Designing a minibinder against a PIN domain nuclease

The site on this PIN domain nuclease, from the TACK group of archaea, poses a mixed chemical problem. A largely helical surface presents hydrocarbon side chains right beside positively charged arginines, so a binder must cover greasy patches while accommodating charge. Every structure here is modeled, and every effect on binding is a prediction drawn from those models.

Target sequence: MLKVYLDSSAIVKRYVFEPGSSAVDQVFDRCWIGELSIVTSIWNIGEVLGVFDVRRRRGWLSDDEFRRVLRNFIGEFIRLLRLRVLEIFPIITSILVESWPLILKEHIYEADALQIQTCVYSGSNVLLSADKELINIALRAGIKAVNIEDEDRVKKLLRGDDLSDFQ

Starting binder, 76 residues: SRARRLLREAKRAVREADPDSEEDKRRVQRKGDEAFEELRRNPDAFTIEDMLIILMFQLVKIMDPGYLEALKELVA

Folding the sequences together gives this model.
Amino acid sequence: MLKVYLDSSAIVKRYVFEPGSSAVDQVFDRCWIGELSIVTSIWNIGEVLGVFDVRRRRGWLSDDEFRRVLRNFIGEFIRLLRLRVLEIFPIITSILVESWPLILKEHIYEADALQIQTCVYSGSNVLLSADKELINIALRAGIKAVNIEDEDRVKKLLRGDDLSDFQ
Amino acid sequence: SRARRLLREAKRAVREADPDSEEDKRRVQRKGDEAFEELRRNPDAFTIEDMLIILMFQLVKIMDPGYLEALKELVA
Repeated sequence: MLKVYLDSSAIVKRYVFEPGSSAVDQVFDRCWIGELSIVTSIWNIGEVLGVFDVRRRRGWLSDDEFRRVLRNFIGEFIRLLRLRVLEIFPIITSILVESWPLILKEHIYEADALQIQTCVYSGSNVLLSADKELINIALRAGIKAVNIEDEDRVKKLLRGDDLSDFQ
Repeated sequence: SRARRLLREAKRAVREADPDSEEDKRRVQRKGDEAFEELRRNPDAFTIEDMLIILMFQLVKIMDPGYLEALKELVA
């Protein structure tokens, strides 16, 4: 079964309509019917909360919209955890230590290295993100990765085509 | 365990809460606070699902009636 790692930039698109939302919705649709697993780091829970908070403070979400996206985000994640089609990995020492060489090799901060190492630790087949630099780092590290805003490539991935196309 | 007991008590408070009762909402908040304090004290006793449920409890006071209904469904 396909394991798909999502970072916060991909997760946000599920709850706020923006470029990439149609593609991420297809990923979640497949997850709900048990055709793939979604993986993320607990780090991304806080990142998504921060995005919603900033958007509310800047007036891009009304108070009612903010409450709705929080309710939908947390509620959906709890339900998918119960169905065992979502995995949220804790930040453990081995993940952090194993991410340190990547920091020095790719000249990135710990948060990005944590995403990459959690993707590896979890055995995820592909990383989906809207962050072009994170995608490039993943590819250089030998991790298959697709930009969630590239709907055609996401559809190709979900059709079960050879994963070698995403190296 | 204390973690399991406090979480069960918080879930019961939610299931029994009248959405029109401010006293019931305050009781839900109080029980959520007790579970959150135990999470701070002994995090290894909680799953990530438990932590997300506790987050929902912490937000009830500042959320609308639809939030309590969603939380009731999650703890049913």

Initially, the binder's third helix lays Ile48, Leu52, Ile53, Leu55 and Met56 over target Ile42, Ile74, Ile78 and Ile88. Its fourth helix contributes Tyr67, Ala70 and Leu74. Binder Glu49, Asp64 and Glu73 form salt bridges with target Arg82, Arg71 and Arg79, respectively. Each design is built on, and compared with, the best so far, called the baseline.

1. For the I48L/M51Y/L52P/L74Y variant, predicted affinity falls relative to the baseline. The binder sits differently: residue 48 leaves target Ile42 and Ile88 for Phe66, Arg67 and Leu70, while Tyr51 settles against target Leu70, Arg71 and Ile74. Binder Pro52 only grazes the surface, and Tyr74 finds no lasting partner. Proline lacks a backbone NH and may disturb the third helix, although its effect is not isolated here.

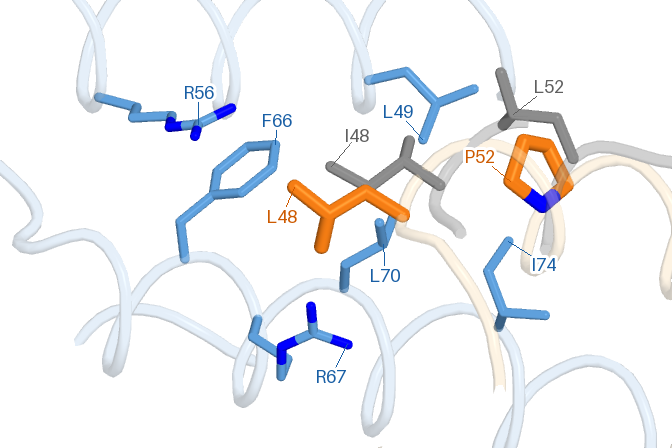
I48L and L52P near target Phe66, Arg67, Leu70 and Ile74, with the old binder overlaid on the new pose; close-ups show old side chains gray, new ones orange and target residues blue. Dashes in these pictures mark polar contacts in a single prediction; the text counts only contacts that most of the models share.

2. L55M/Y67Q is likely a setback. In the third helix, Met55 keeps the contact with target Ile74 and adds Leu49. In the fourth, Gln67 gives up the packing that tyrosine made against target Arg71, and binder Glu73 and Leu74 both lose touch with target Arg79. An aromatic ring offers arginine a broad face to lie on, so its removal may outweigh the added hydrophobic contacts.

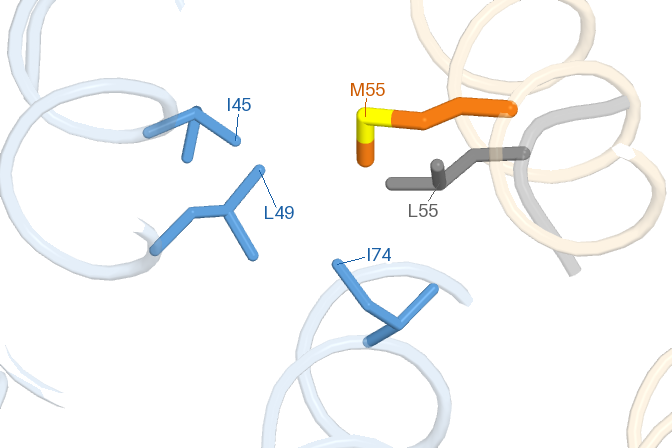
L55M beside target Ile45, Leu49 and Ile74.

3. Should L55V/M56R/L59W/E73D be adopted, the target is expected to be held far more weakly. No reliable arrangement of the complex emerges, so only the old contacts can guide us. Binder Leu55 and Met56 covered target Ile74, with Leu59 at the fringe. Shortening one, charging another and enlarging the third plausibly spoils that patch, while Asp73 has less reach toward target Arg79 than glutamate had.

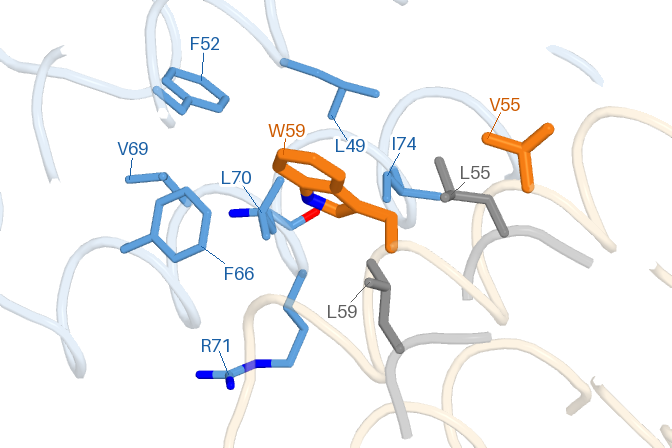
L59W and L55V overlaid on the earlier pose, near target Leu49, Phe66, Leu70 and Ile74.

4. Owing to E49R/D64L/A70L/L74Y, the modeled complex weakens greatly. Binder Arg49 hydrogen-bonds to the backbone of target Ile78, but puts a positive charge beside target Arg82, where there had been a salt bridge. Leu64 forfeits the bridge to target Arg71, although Leu70 still rests against that residue. Tyr74 abandons the contacts leucine made around target Ile78 and Arg79. Lost charge pairing and lost packing probably both contribute.

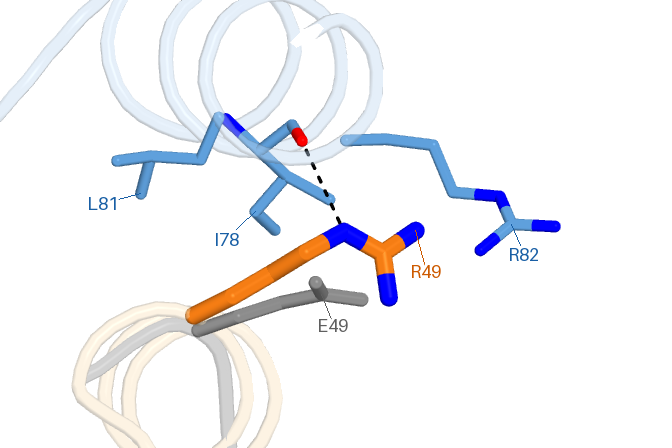
E49R beside target Ile78, Leu81 and Arg82.

5. E49R/I53V, applied to the baseline, yields a binder predicted to be looser. Val53 still touches target Ile78, as isoleucine did. Arg49 lies against target Ile78, Leu81 and Arg82, again replacing attraction with like-charge proximity. Both designs containing E49R fare poorly, which suggests that this position prefers an acid, though the smaller valine may also cost something.

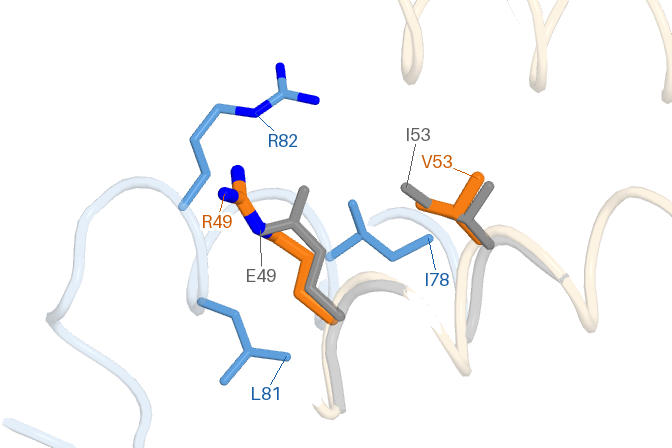
E49R and I53V near target Ile78, Leu81 and Arg82.

6. With L55I, the predicted hold on the target loosens. Leu55 rested on target Ile74, whereas Ile55 makes no persistent contact. Binder Leu52 picks up Ile74, but binder Ile53 slips off target Ile78 and binder Leu74 off target Arg79. Isoleucine is an isomer of leucine that branches closer to the backbone, so this single substitution points to shape mattering as well as hydrophobicity.

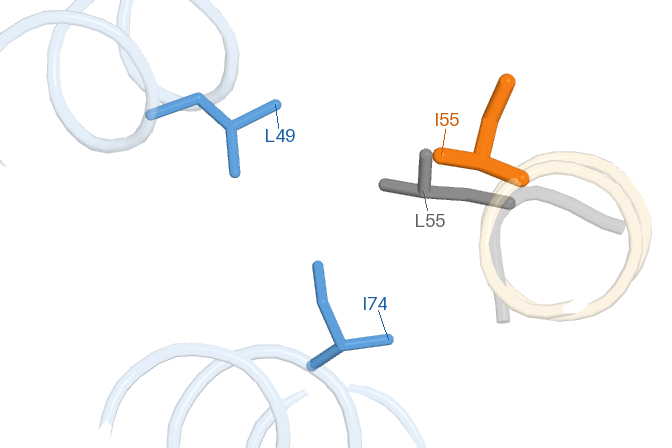
L55I beside target Leu49 and Ile74.

7. For the Y67L/L74K variant, computed affinity drops below the baseline. Leu67 still lies against target Arg71, and Lys74 preserves leucine's packing and its backbone hydrogen bond to target Arg82. However, the lysine brings positive charge close to target Arg79, and binder Glu73 loses its salt bridge there. Repulsion is a reasonable explanation, with the missing ring at 67 another possibility.

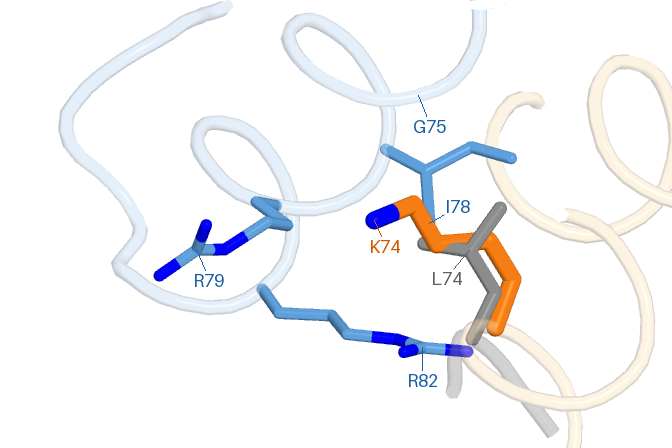
L74K among target Gly75, Ile78, Arg79 and Arg82.

8. E34A/A70E is likely a large improvement. Binder position 34, in the second helix, stays clear of the target either way. Position 70, in the fourth helix, already touched target Arg71; glutamate keeps that contact and adds salt bridges to Arg71 and Arg79. Placing an acid between arginines is the natural explanation, although an indirect benefit from Ala34 cannot be excluded. Both substitutions enter the baseline.

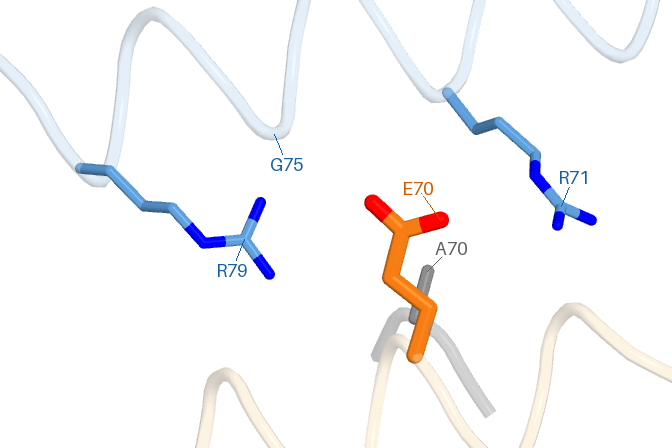
A70E near target Arg71, Gly75 and Arg79.

9. Should K61P be adopted, the target is predicted to be held more tightly. Neither lysine nor proline at this position, near the end of the third helix, makes a sustained target contact, and binder Glu70 even loses its bridge to target Arg79. The contacts do not explain the gain. Proline might stiffen the approach to the loop, or removing a positive charge might help near a cationic site. K61P is carried forward.

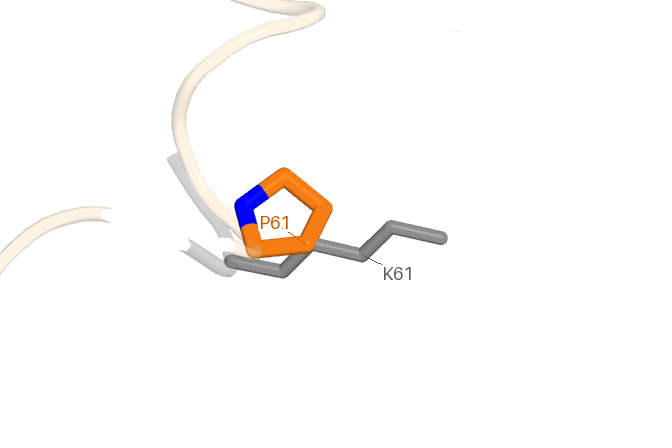
K61P, with no target residue close enough to draw.

10. Owing to L52K/I53Y, the complex is expected to weaken sharply. No dependable binding geometry is found. In the baseline, binder Leu52 covers target Ile74 and Ile78, and binder Ile53 also meets Ile78. Lysine would have to shed water to bury its charge there, and tyrosine may be too bulky beside it. The baseline is retained.

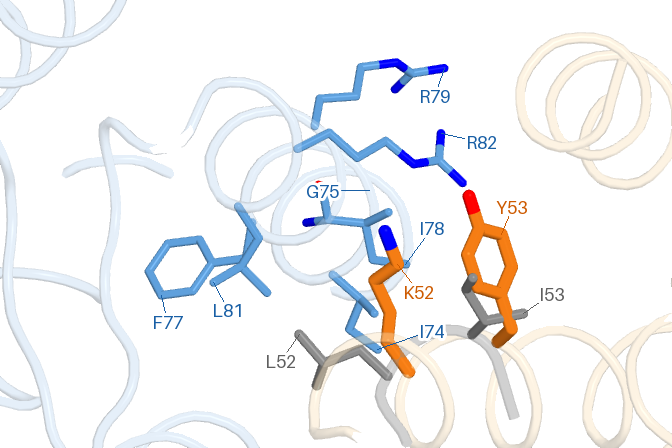
L52K and I53Y overlaid on the earlier pose, near target Ile74, Phe77, Ile78 and Leu81.

11. I53L/M63N/D64E/E70M, applied to the baseline, yields a much looser binder in the model. The binder moves to another position. In its loop, Met63 had covered target Arg67 and Leu70, but Asn63 merely brushes target Pro90. Glu64 and Met70 lack their predecessors' salt bridges to target Arg71, and Leu53 loses target Ile78. With the whole arrangement altered, these losses say little about any one substitution.

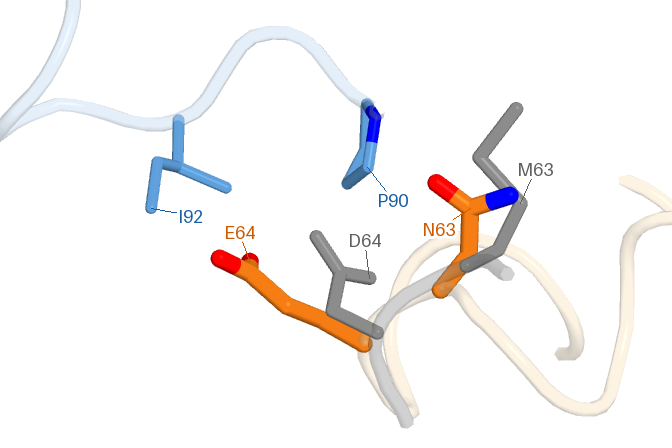
M63N and D64E near target Pro90 and Ile92, with the old binder overlaid on the new pose.

12. With I62E, the computed hold on the target slackens. Ile62, at the end of the third helix, made a backbone hydrogen bond with target Arg67. Glu62 loses it, and neighboring Met63 also leaves that arginine. Binder Glu70 and Glu73 gain bridges to target Arg79, evidently without compensating. Isoleucine may help position this stretch of backbone; an added acid is not automatically useful at an arginine-rich site.

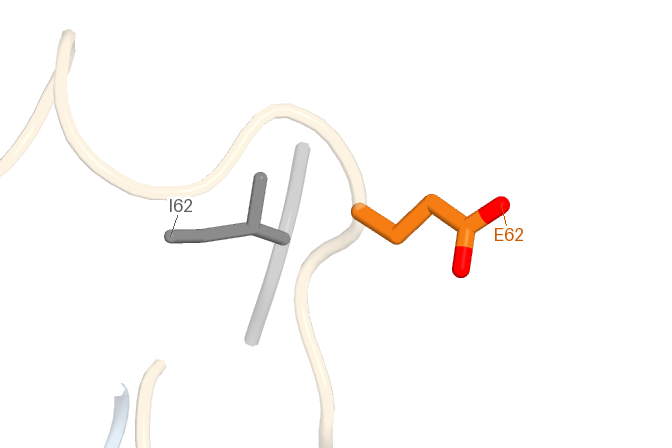
I62E, with the old binder overlaid on the new pose and no target residue close enough to draw.

13. For the L52M/L74E variant, predicted affinity declines. Met52 extends leucine's contacts with target Ile74 and Ile78 to Ile45 and Ile88. Binder Glu74 keeps touching target Ile78 and forms salt bridges with Arg79 and Arg82, while binder Ile53 loses Ile78. These largely favorable-looking contacts do not account for the result. Dehydrating the glutamate or immobilizing the flexible methionine may cost more than it returns.

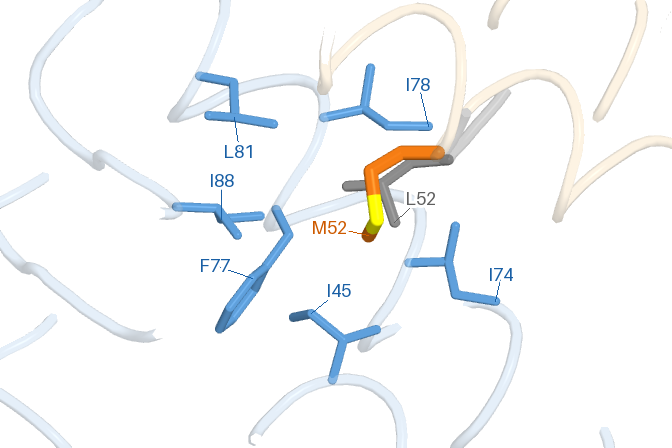
L52M among target Ile45, Ile74, Phe77, Ile78 and Ile88.

14. F57M is likely a wash. This third-helix position has no regular target contact with either side chain. Elsewhere, binder Glu70 and Glu73 gain bridges to target Arg79, while binder Ile48 and Leu59 lose target Pro90 and Leu70, respectively. The position seems to tolerate this hydrophobic exchange, and the baseline keeps Phe57.

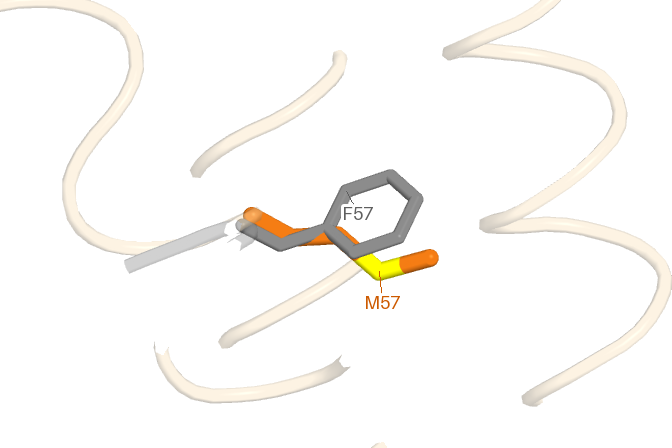
F57M, with no target residue close enough to draw.

15. Should M51T/L52K/M56A/L59W be adopted, the target is expected to be held much more weakly. The model finds no convincing placement. Binder Met51 was only marginally involved, but Leu52 covered target Ile74 and Ile78, Met56 met Arg71 and Ile74, and Leu59 met Leu70. Charge at 52, a gap at 56 and bulk at 59 could each disrupt this face. L52K and L59W have each accompanied such a result before, though never alone.

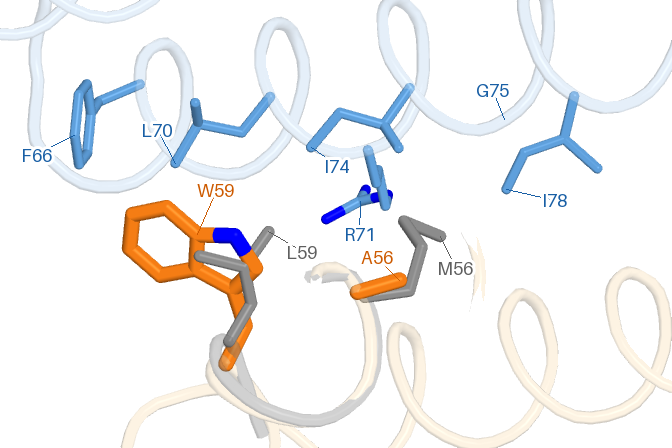
L59W and M56A overlaid on the earlier pose, near target Phe66, Leu70, Arg71 and Ile74.

16. Owing to L59F, the predicted complex weakens. Phe59 touches target Leu70 just as leucine did. Binder Ile48 loses target Pro90, but Met56 gains target Ile78 and bridges to target Arg79 reappear, so the contacts offer no clear cause. Together with the tryptophan designs, the result suggests that a rigid ring fits this spot less well than leucine.

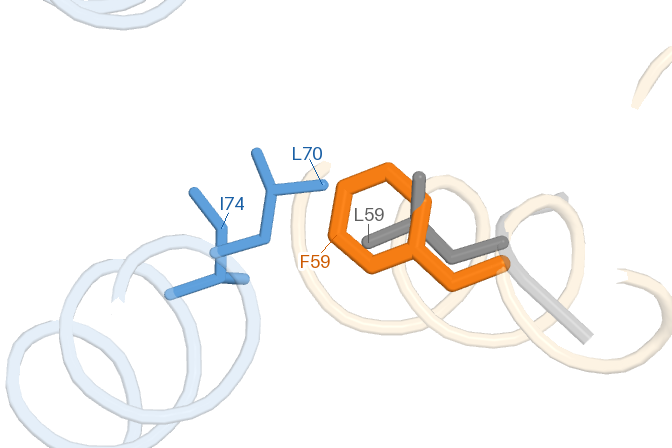
L59F beside target Leu70 and Ile74.

17. L52I, applied to the baseline, yields a binder computed to be far looser. Ile52 touches target Leu49 instead of Ile74 and Ile78. Nearby, binder Ile53 loses target Ile78, and Glu49 no longer packs against target Arg82. As at position 55, branching next to the backbone appears to spoil the fit, here with a heavier penalty.

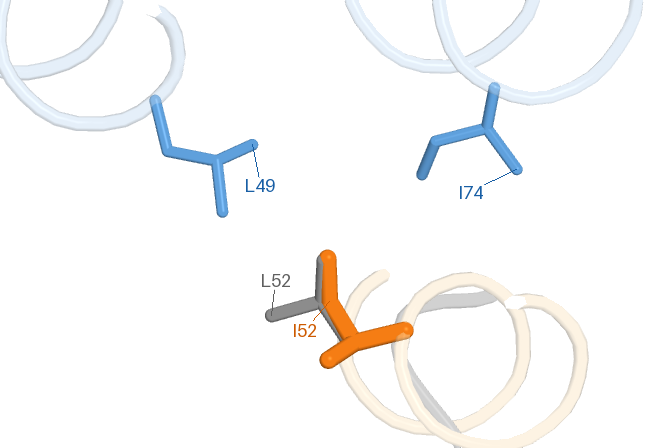
L52I near target Leu49 and Ile74, with the old binder overlaid on the new pose.

18. With D24G/I53L/G66S/Y67F, the predicted hold on the target tightens. Position 24, in the second helix, remains out of contact. Leu53 keeps target Ile78 covered, so the substitution seen in design 11 is tolerated in this company. In the fourth helix, Phe67 preserves ring packing against target Arg71, and Ser66 adds packing and a hydrogen bond there that glycine lacked. Binder Glu70 switches its bridge from target Arg71 to Arg79, which Glu73 also engages. Ser66 is a plausible contributor, but the credit cannot be divided, and all the substitutions are kept.

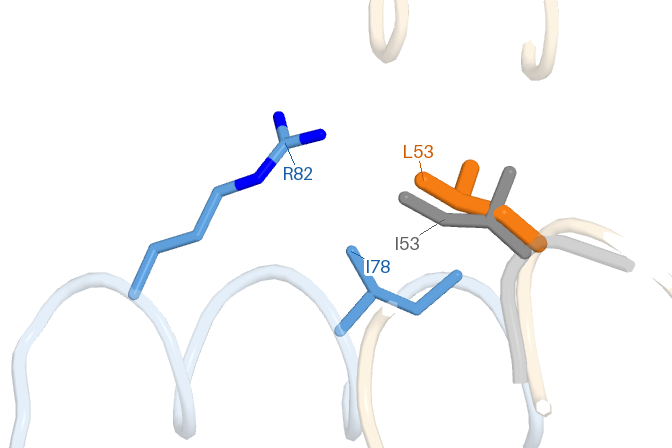
I53L beside target Ile78 and Arg82.

Design 18 is the best overall. It carries D24G/E34A/I53L/K61P/G66S/Y67F/A70E and is predicted to bind far better than the starting sequence, through a confidently modeled interface.

Final binder: SRARRLLREAKRAVREADPDSEEGKRRVQRKGDAAFEELRRNPDAFTIEDMLLILMFQLVPIMDPSFLEELKELVA

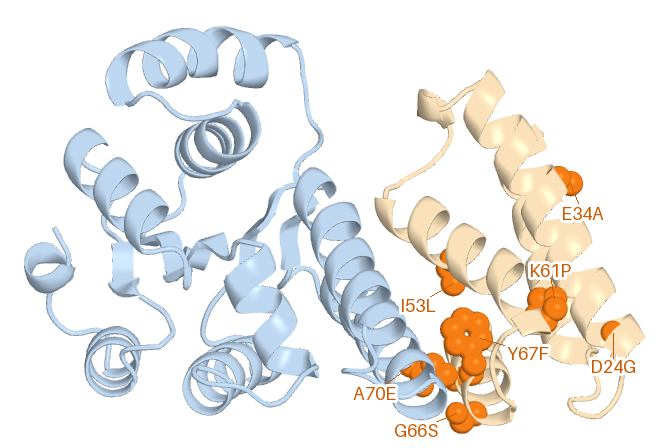
The whole final complex, with the target pale blue, the binder pale orange and side chains that differ from the start as orange spheres.

The predictions favor a well-fitted hydrophobic center on the binder's third helix. Ile48 covers target Ile42 and Ile88, while Leu52, Leu53, Leu55 and Met56 cover target Ile74 and Ile78. Leucine is preferred over isoleucine at 52 and 55, and over phenylalanine at 59. Ile62 and Met63 hold the edge at target Arg67 and Leu70, and proline is favored at 61 despite making no direct contact.

Around that center, the models favor glutamate at binder position 49 for target Arg82, and at 70 and 73 for target Arg79. Target Arg71 is well served by a small hydrogen-bonding side chain at 66 and an aromatic ring at 67. Binder position 74 does best as leucine, against target Ile78 and Arg79. The changes to avoid, on these predictions, are positive charge at 49 or 74, charge or proline in the hydrophobic center, bulky rings at 59, and acids at 62 or 74, where designs carrying them lose ground despite new salt bridges.